# A minibinder at the strands and loops of a HutD family protein

The target was a HutD family protein from Ruegeria. Its binding site spanned several strands and their neighbouring loops, mixing nonpolar patches with charged side chains and exposed backbone.

Target sequence: MRPLDPHALPPVPWKNGGGVTREIAGVPGRWRVSLAEVSAEGPFSLFPRQMRILTVVHGSGMELHTEEQVLKARSGAPLSFSGDLPVIGKLPNGPVHNLNLIFDPRQVSGALAAHAGTRTVPADPDEVSLYLLQGTARCENVSLSAGQMLLKRKMPLDLGLEAVALCVSISRRS

Starting minibinder, 64 residues: SLKKKAYFYFRALLKMARKNPEARKAADKMIKKHAAIVDKITPEELEEFRKEYREFYKKFGSYQ

Predicted complex (target, then binder):
């Protein structure tokens, strides 16, 4: 088990030039985890009949404008919405990086959870990825720094002082 | 309001088409069509606009 540095993965530029996406993990037709660098305001991709959970992992937050309301995406606070919802992303506080989970709720149940503060997070057989948002953490003899990830974690995660970890889990639909 | 919801789609089209001349032509045409009725837009007309927006996205959209 080794830490993953997402920036070592190939960035895929968006057609509109407003950002890049790095694919982290996934199963085609079921779910995917990605990191996006959002450098310009504009519409989000549509993922018909899928759910999207998003949290800011770098930057000061962003606004998701919809036809009904404005949703605020804050650092480390997962935000769920329909992938079929038209959204214009706005960047009043500058560019952001986002951790995204997109999944088909007819196939799987997906969750993105934040764990904060000094604690041990038990192993979870449904966990597919972990992103360390801030602080430090250890899993057995592996040390993690902010911005690093673990895939297929099988042992407890020990969070350091003021650490925040973002864990994605995929399970059978309920 | 229905008018306010329609204006969301005007903004979305312009944002999506910003760097693509073909998309810009299609967006301008769609905006002209719906702007002509926007002050008294009906629920049915707004739903038509939503559908046209999704077709526009299928042709020109590809983001995160």
């Amino acid at each position: 088990m080794r830490p993953l540095d997402p920036h070592a993965l190939p960035p895929v530029p968006w057609k509109n030039g407003g950002g890049v996406t790095r694919e982290i993990a996934g199963v085609p037709g079921r779910w995917r985890v990605s990191l996006a660098e959002v450098s310009a305001e504009g519409p989000f991709s549509l993922f018909p009949r899928q759910m999207r959970i998003l949290t800011v992992v770098h930057g000061s937050g962003m606004e998701l404008h919809t036809e009904e309301q404005v949703l605020k995406a804050r650092s480390g606070a997962p935000l769920s919405f329909s992938g079929d919802l038209p959204v214009i992303g706005k960047l009043p506080n500058g560019p952001v990086h986002n951790l995204n989970l997109i999944f088909d709720p007819r196939q799987v149940s997906g969750a993105l959870a934040a764990h904060a503060g000094t604690r041990t997070v038990p192993a979870d057989p449904d966990e597919v990825s972990l992103y360390l948002l801030q602080g430090t953490a250890r899993c057995e003899n592996v040390s993690l720094s902010a911005g690093q990830m673990l895939l297929k974690r099988k042992m407890p995660l020990d969070l350091g002082l003021e650490a925040v970890a973002l864990c994605v889990s995929i399970s059978r639909r309920s | 309001s229905l008018k306010k919801k329609a204006y969301f789609y005007f903004r979305a089209l312009l944002k999506m088409a910003r760097k693509n001349p073909e998309a810009r032509k299609a967006a301008d045409k769609m905006i002209k069509k719906h702007a002509a009725i926007v002050d008294k837009i009906t629920p049915e007309e707004l739903e038509e606009f939503r559908k046209e927006y999704r077709e526009f996205y299928k042709k020109f959209g590809s983001y995160q």

The binder met this site with its first helix, third helix and C-terminal tail. All structures were computed, and every binding outcome was a prediction from a modelled interface, not a measurement. Each round made replacements in the reference, the best design so far, and only improvements were carried forward.

## The tail and the charged contacts

In round 1, Q64M made about no difference to predicted binding. Like glutamine, methionine lay against target Trp14 and hydrogen-bonded through its backbone to target Ser45. It added packing on target Phe44 and a backbone hydrogen bond to target Arg52, without evident benefit.

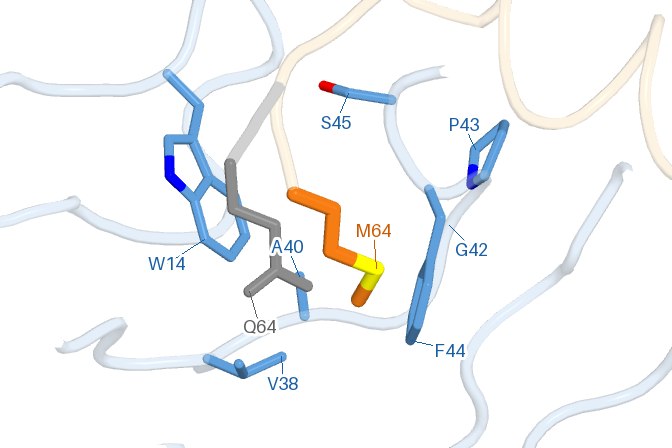
Q64M near target Trp14, Phe44 and Ser45, with the old side chain gray, the new one orange and target residues blue. Here and below, any dashes link polar atoms that lie close in one sampled model; some don't hold up in repeat predictions, and the text doesn't count them.

Round 2 concerned K15F and R54Q, which together hurt predicted binding. Phe15 rested on target Glu41, Gly42 and Ile88, and Gln54 turned to target Leu46 and Pro48. The former salt bridges to target Glu41 and Asp84 disappeared, as did the one from binder Lys5 to target Glu68. The new packing apparently could not repay the lost polar contacts.

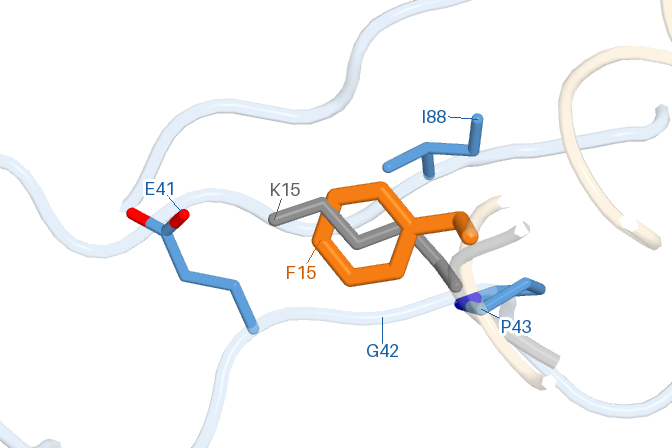
K15F beside target Glu41, Gly42, Pro43 and Ile88.

With R50N swapped in for round 3, the design ended up a far weaker binder in the prediction. Arg50, on the third helix, had formed a salt bridge with target Glu67, which short, neutral asparagine could not reproduce. The variant could not be placed reliably, so this explanation remained an inference.

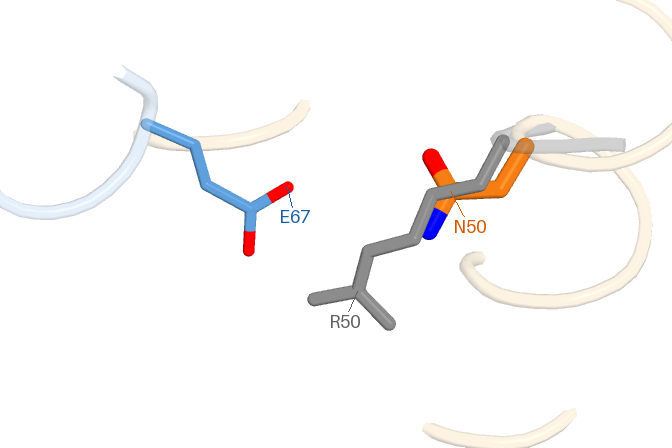
R50N laid onto the earlier design's pose, beside target Glu67.

Engineered into the reference in round 4, Q64E roughly preserved modelled binding. Glutamate kept the contacts with target Trp14 and Ser45, touched Thr21 and formed a salt bridge with Arg32. The cost of taking a charge out of water may have offset that pairing.

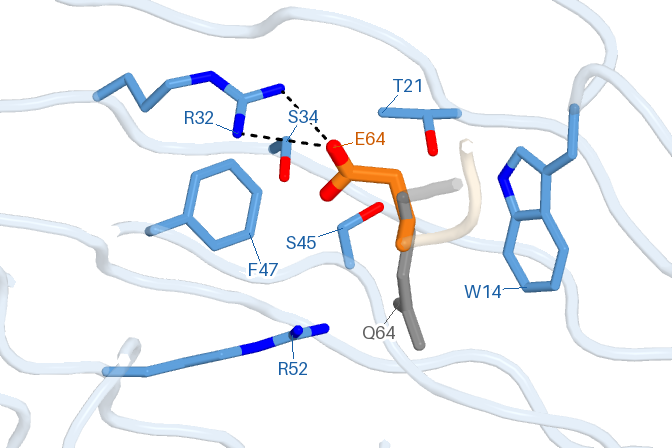
Q64E among target Trp14, Thr21, Arg32 and Ser45.

On the prediction for round 5, K19E with S62W made binding weaker. Binder Lys19, in a loop, had only grazed target Asn16, and glutamate found no lasting partner. In the tail, Trp62 extended serine's contact with target Lys15 to Asn16 and Pro43. These contacts did not explain the decline.

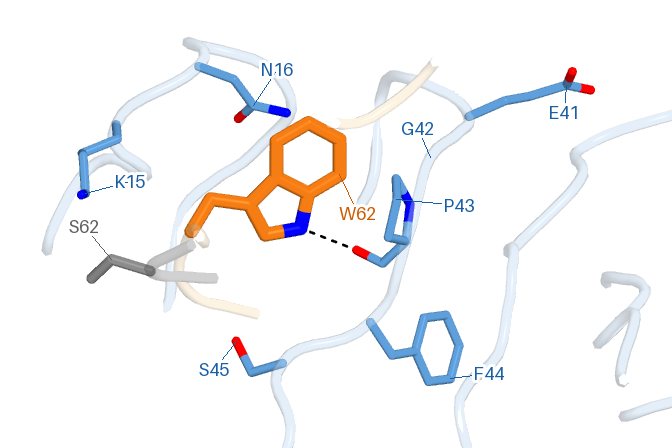
S62W beside target Lys15, Asn16 and Pro43.

Round 6 brought Y63L, which left predicted binding essentially unchanged. Leucine gave up tyrosine's packing on target Trp14 and Ser45 but still met Pro43 and Phe44, while its backbone bonded to Ser45 and now Trp14. An aromatic ring seemed dispensable here.

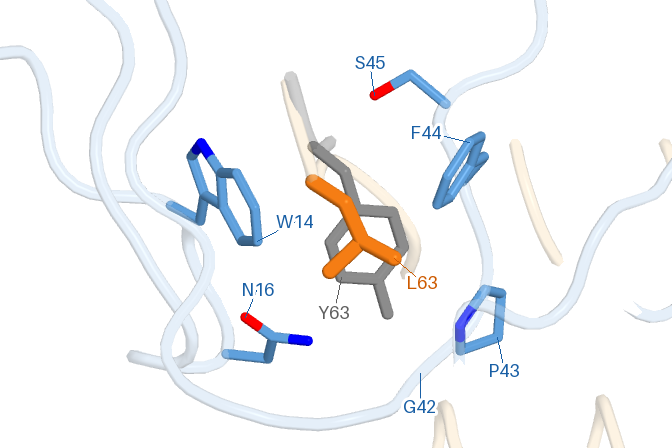
Y63L among target Trp14, Pro43, Phe44 and Ser45.

## The helical faces and their neighbours

Swapping in A12W in round 7 gave a far weaker predicted binder. Ala12, on the first helix, had sat against target Ile88. Tryptophan also reached target Pro43, but binder Phe8 lost target Val87, and binder Arg54 lost its hydrogen bond to the backbone of target Asp84. The bulky ring probably disturbed the seating of both helices.

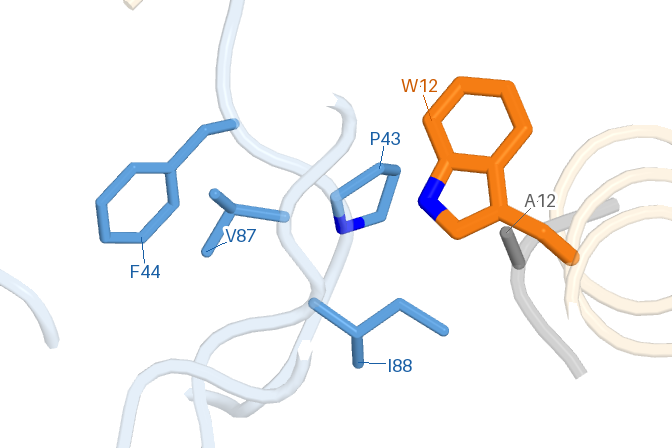
A12W beside target Pro43, Val87 and Ile88.

Introduced together in round 8, Y53R and Y63M greatly loosened computed binding. Binder Tyr53 had rested on target Pro86 and Tyr63 on the patch around target Phe44, but the variant had no dependable placement. Since position 63 had tolerated leucine, suspicion fell on the charge at 53, although neither replacement was isolated.

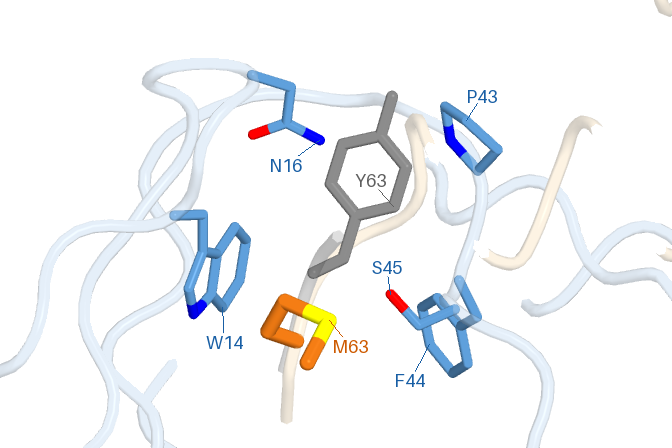
Y63M near target Trp14, Pro43, Phe44 and Ser45.

In round 9, R54W was predicted to make binding weaker. Arginine had engaged both the carboxylate and the backbone of target Asp84, whereas tryptophan lay on target Leu46 and Pro48. Binder Tyr9 also lost packing on target Glu67. Nonpolar bulk appeared to be a poor substitute for arginine's charge and hydrogen bonding.

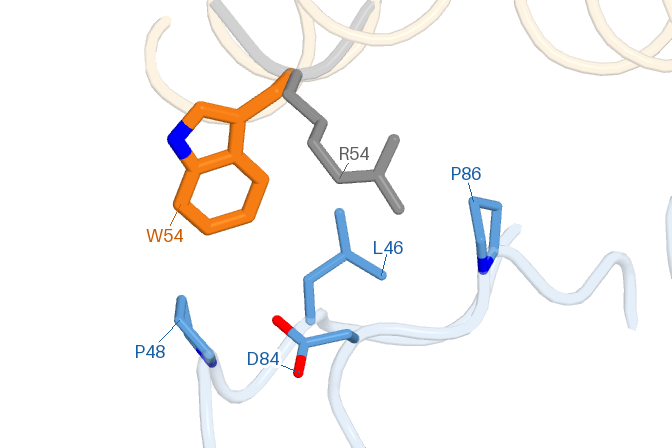
R54W among target Leu46, Pro48 and Asp84.

Round 10 paired R54I with S62T, and the pair hurt modelled binding. Thr62 moved from target Lys15 to Asn16 and hydrogen-bonded with Pro43 and Ser45. Ile54 merely brushed target Leu46, and its lost hold on target Asp84 was the likelier cause, consistent with the other replacements of Arg54.

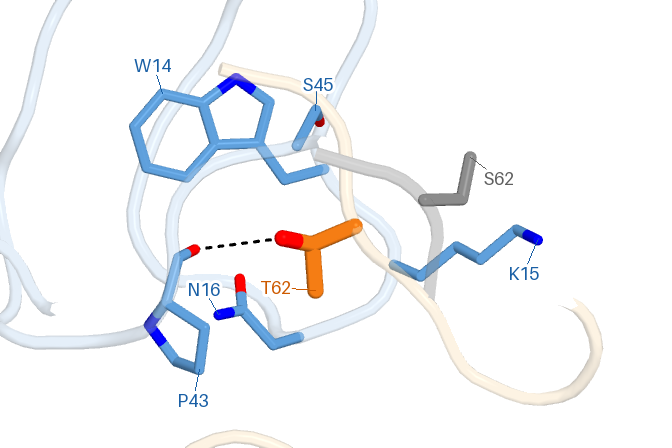
S62T near target Lys15, Asn16, Pro43 and Ser45.

With K15N in place for round 11, the design was expected to bind much like the reference. Asparagine exchanged the salt bridge to target Glu41 for a hydrogen bond and lost the packing on target Pro43. A charge therefore seemed optional at this position of the first helix.

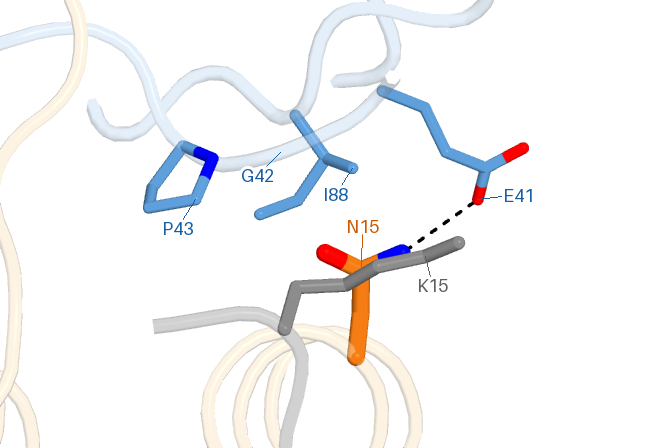
K15N beside target Glu41, Gly42 and Pro43.

Built into the reference in round 12, Q64L more or less preserved predicted binding. Leucine repeated glutamine's packing on target Trp14 and its backbone hydrogen bond to target Ser45, contacts that quite different side chains could apparently support.

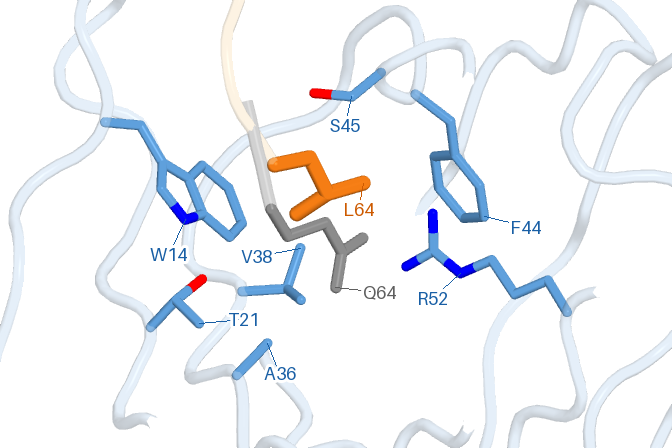
Q64L among target Trp14, Phe44, Ser45 and Arg52.

On the prediction for round 13, Y57R with Q64F made binding far weaker. Phe64 added packing on target Ala36, Phe44 and Arg52. Arg57 still touched target Leu46 but left Ser45 and bonded to the backbone of Phe44 instead of Leu46, while binder Tyr53 came off target Pro86. Given the tolerance at position 64, a charge at 57 was the more plausible fault.

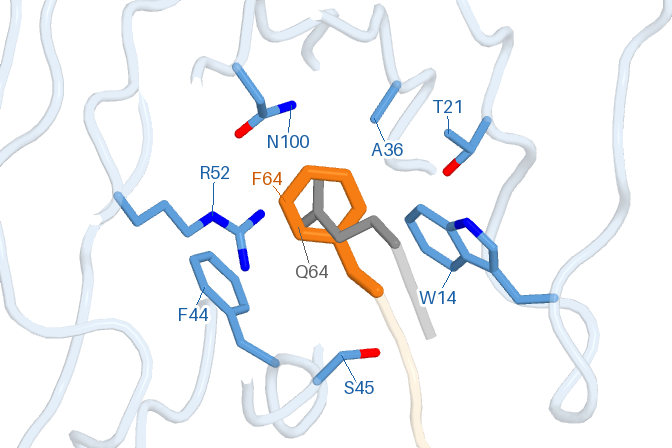
Q64F among target Trp14, Ala36, Phe44 and Arg52.

Round 14 turned to F8V, which badly hurt predicted binding. Phe8, on the first helix, had bridged two target segments, His65 to Glu67 and Pro86 to Ile88. Valine was presumably too small to span them, though no trustworthy arrangement emerged to show this.

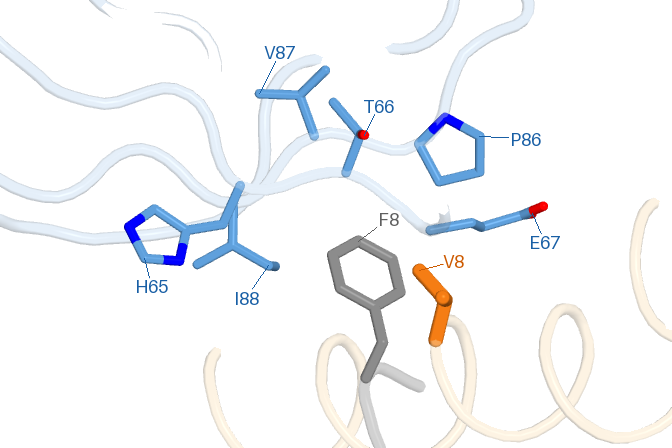
F8V near target His65, Glu67, Pro86 and Ile88.

With K19H and Y53V swapped in for round 15, the computed result was a weaker binder. His19 settled against target Asn16, but Val53 no longer reached target Pro86, and binder Tyr57 lost its hydrogen bond to the backbone of target Leu46. The shorter side chain at 53 may have unsettled the third helix, but its effect was not separated.

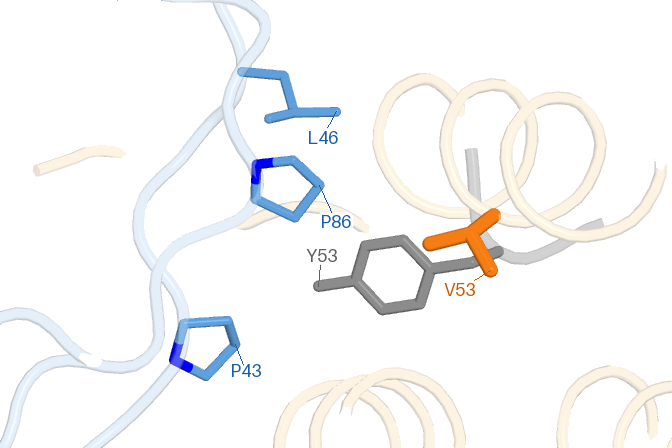
Y53V near target Pro43, Leu46 and Pro86.

## Along the target loop from Glu41 to Leu46

Engineered into the reference in round 16, Y63G tightened predicted binding and was carried forward. Glycine surrendered all of tyrosine's packing but kept the backbone hydrogen bond to target Ser45. Binder Gln64 gained packing on target Phe44 and a backbone-to-backbone bond with Ser45, to which binder Tyr57 now also hydrogen-bonded. Glycine's flexibility and lack of bulk probably let the tail fit in a way that leucine had not.

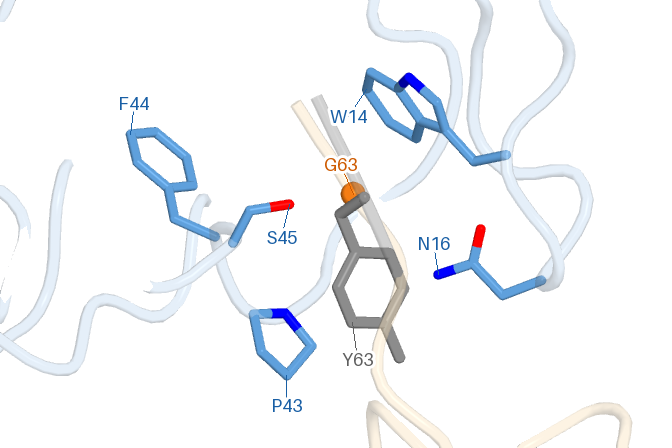
Y63G beside target Trp14, Pro43, Phe44 and Ser45.

In round 17, Y57M made modelled binding stronger, and it joined Gly63 in the reference. Methionine lacked tyrosine's hydrogen bonds to target Ser45 and Leu46 and lay against Pro43 and Leu46. Binder Arg54 gained packing on target Leu46, although Gln64 lost some hydrogen bonding. A flexible, uncharged side chain seemed to suit this nonpolar patch.

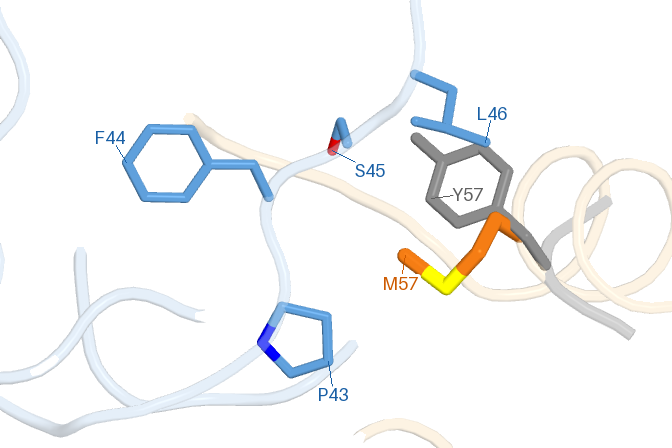
Y57M beside target Pro43, Ser45 and Leu46.

Round 18 combined M16G and F60Y, which helped predicted binding and were both kept. Gly16 largely withdrew from methionine's contacts with target Asn16 and Pro43. Tyr60 pressed on target Lys15, which phenylalanine had only skimmed, and bonded through its backbone to target Asn16. Binder Asn20 gained a hydrogen bond to the backbone of target Lys15, and Arg50 switched its salt bridge from target Glu67 to Asp84. Neither replacement could be credited alone.

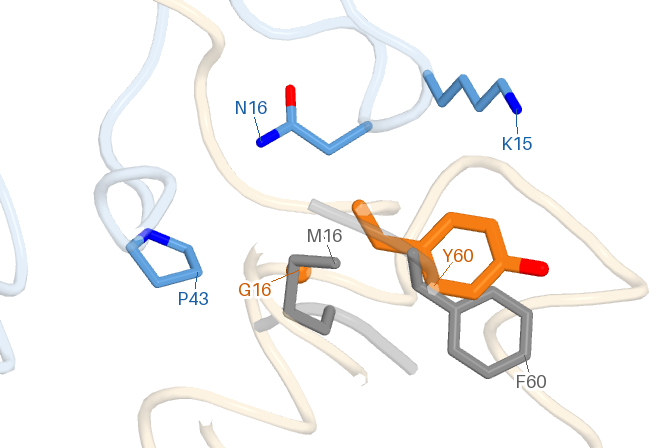
M16G and F60Y near target Lys15, Asn16 and Pro43.

With R11E and R24E swapped in for round 19, the design became a stronger predicted binder and the new reference. Arg11 had scarcely met target Ile88, whereas Glu11 packed there and formed a salt bridge with target Lys90, despite the like charge of target Glu41 nearby. Binder Arg50 regained target Glu67. Position 24, on the second helix, made no stable contact before or after, so the new charge pair was the likelier contributor, though it was not tested alone.

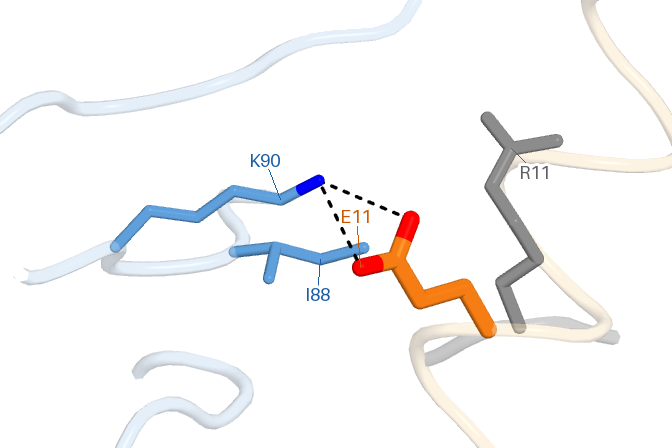
R11E beside target Ile88 and Lys90.

## The interface as a whole

The best design carried R11E, M16G, R24E, Y57M, F60Y and Y63G. It ranked far above the start in predicted binding, and its interface was modelled with confidence.

Final sequence: SLKKKAYFYFEALLKGARKNPEAEKAADKMIKKHAAIVDKITPEELEEFRKEYREFMKKYGSGQ

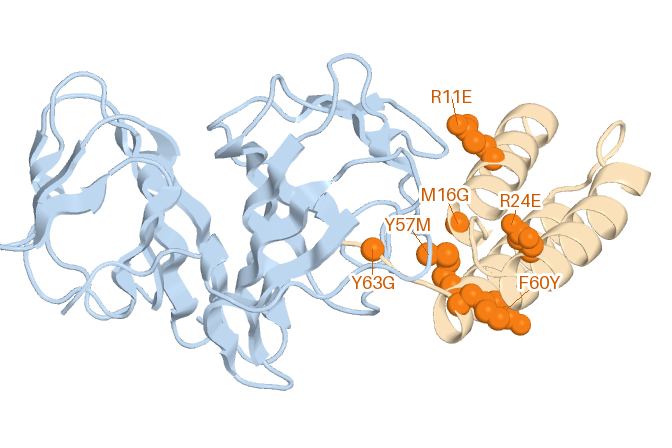
The final complex, with the target pale blue, the binder pale orange and side chains differing from the start as orange spheres.

On the binder's first helix, the predictions favored a broad aromatic residue at 8, a small one at 12 against target Ile88, and probably an acid at 11 facing target Lys90. Binder Lys5 and Tyr9 engaged target Glu67 and Glu68 but were never varied. On the third helix, they favored arginines at 50 and 54 for target Glu67 and Asp84, and methionine at 57 over target Pro43 and Leu46. Gly16 and Tyr60 were favored as a pair.

The tail did best with glycine at 63 and its backbone bonded to target Ser45, while position 64 accepted polar, acidic or aliphatic side chains. The predictions argued against bulk at 12, shrinking Phe8 and removing either arginine. Less certainly, because the evidence came from paired replacements, they also disfavored losing Tyr53 or placing a positive charge at 57.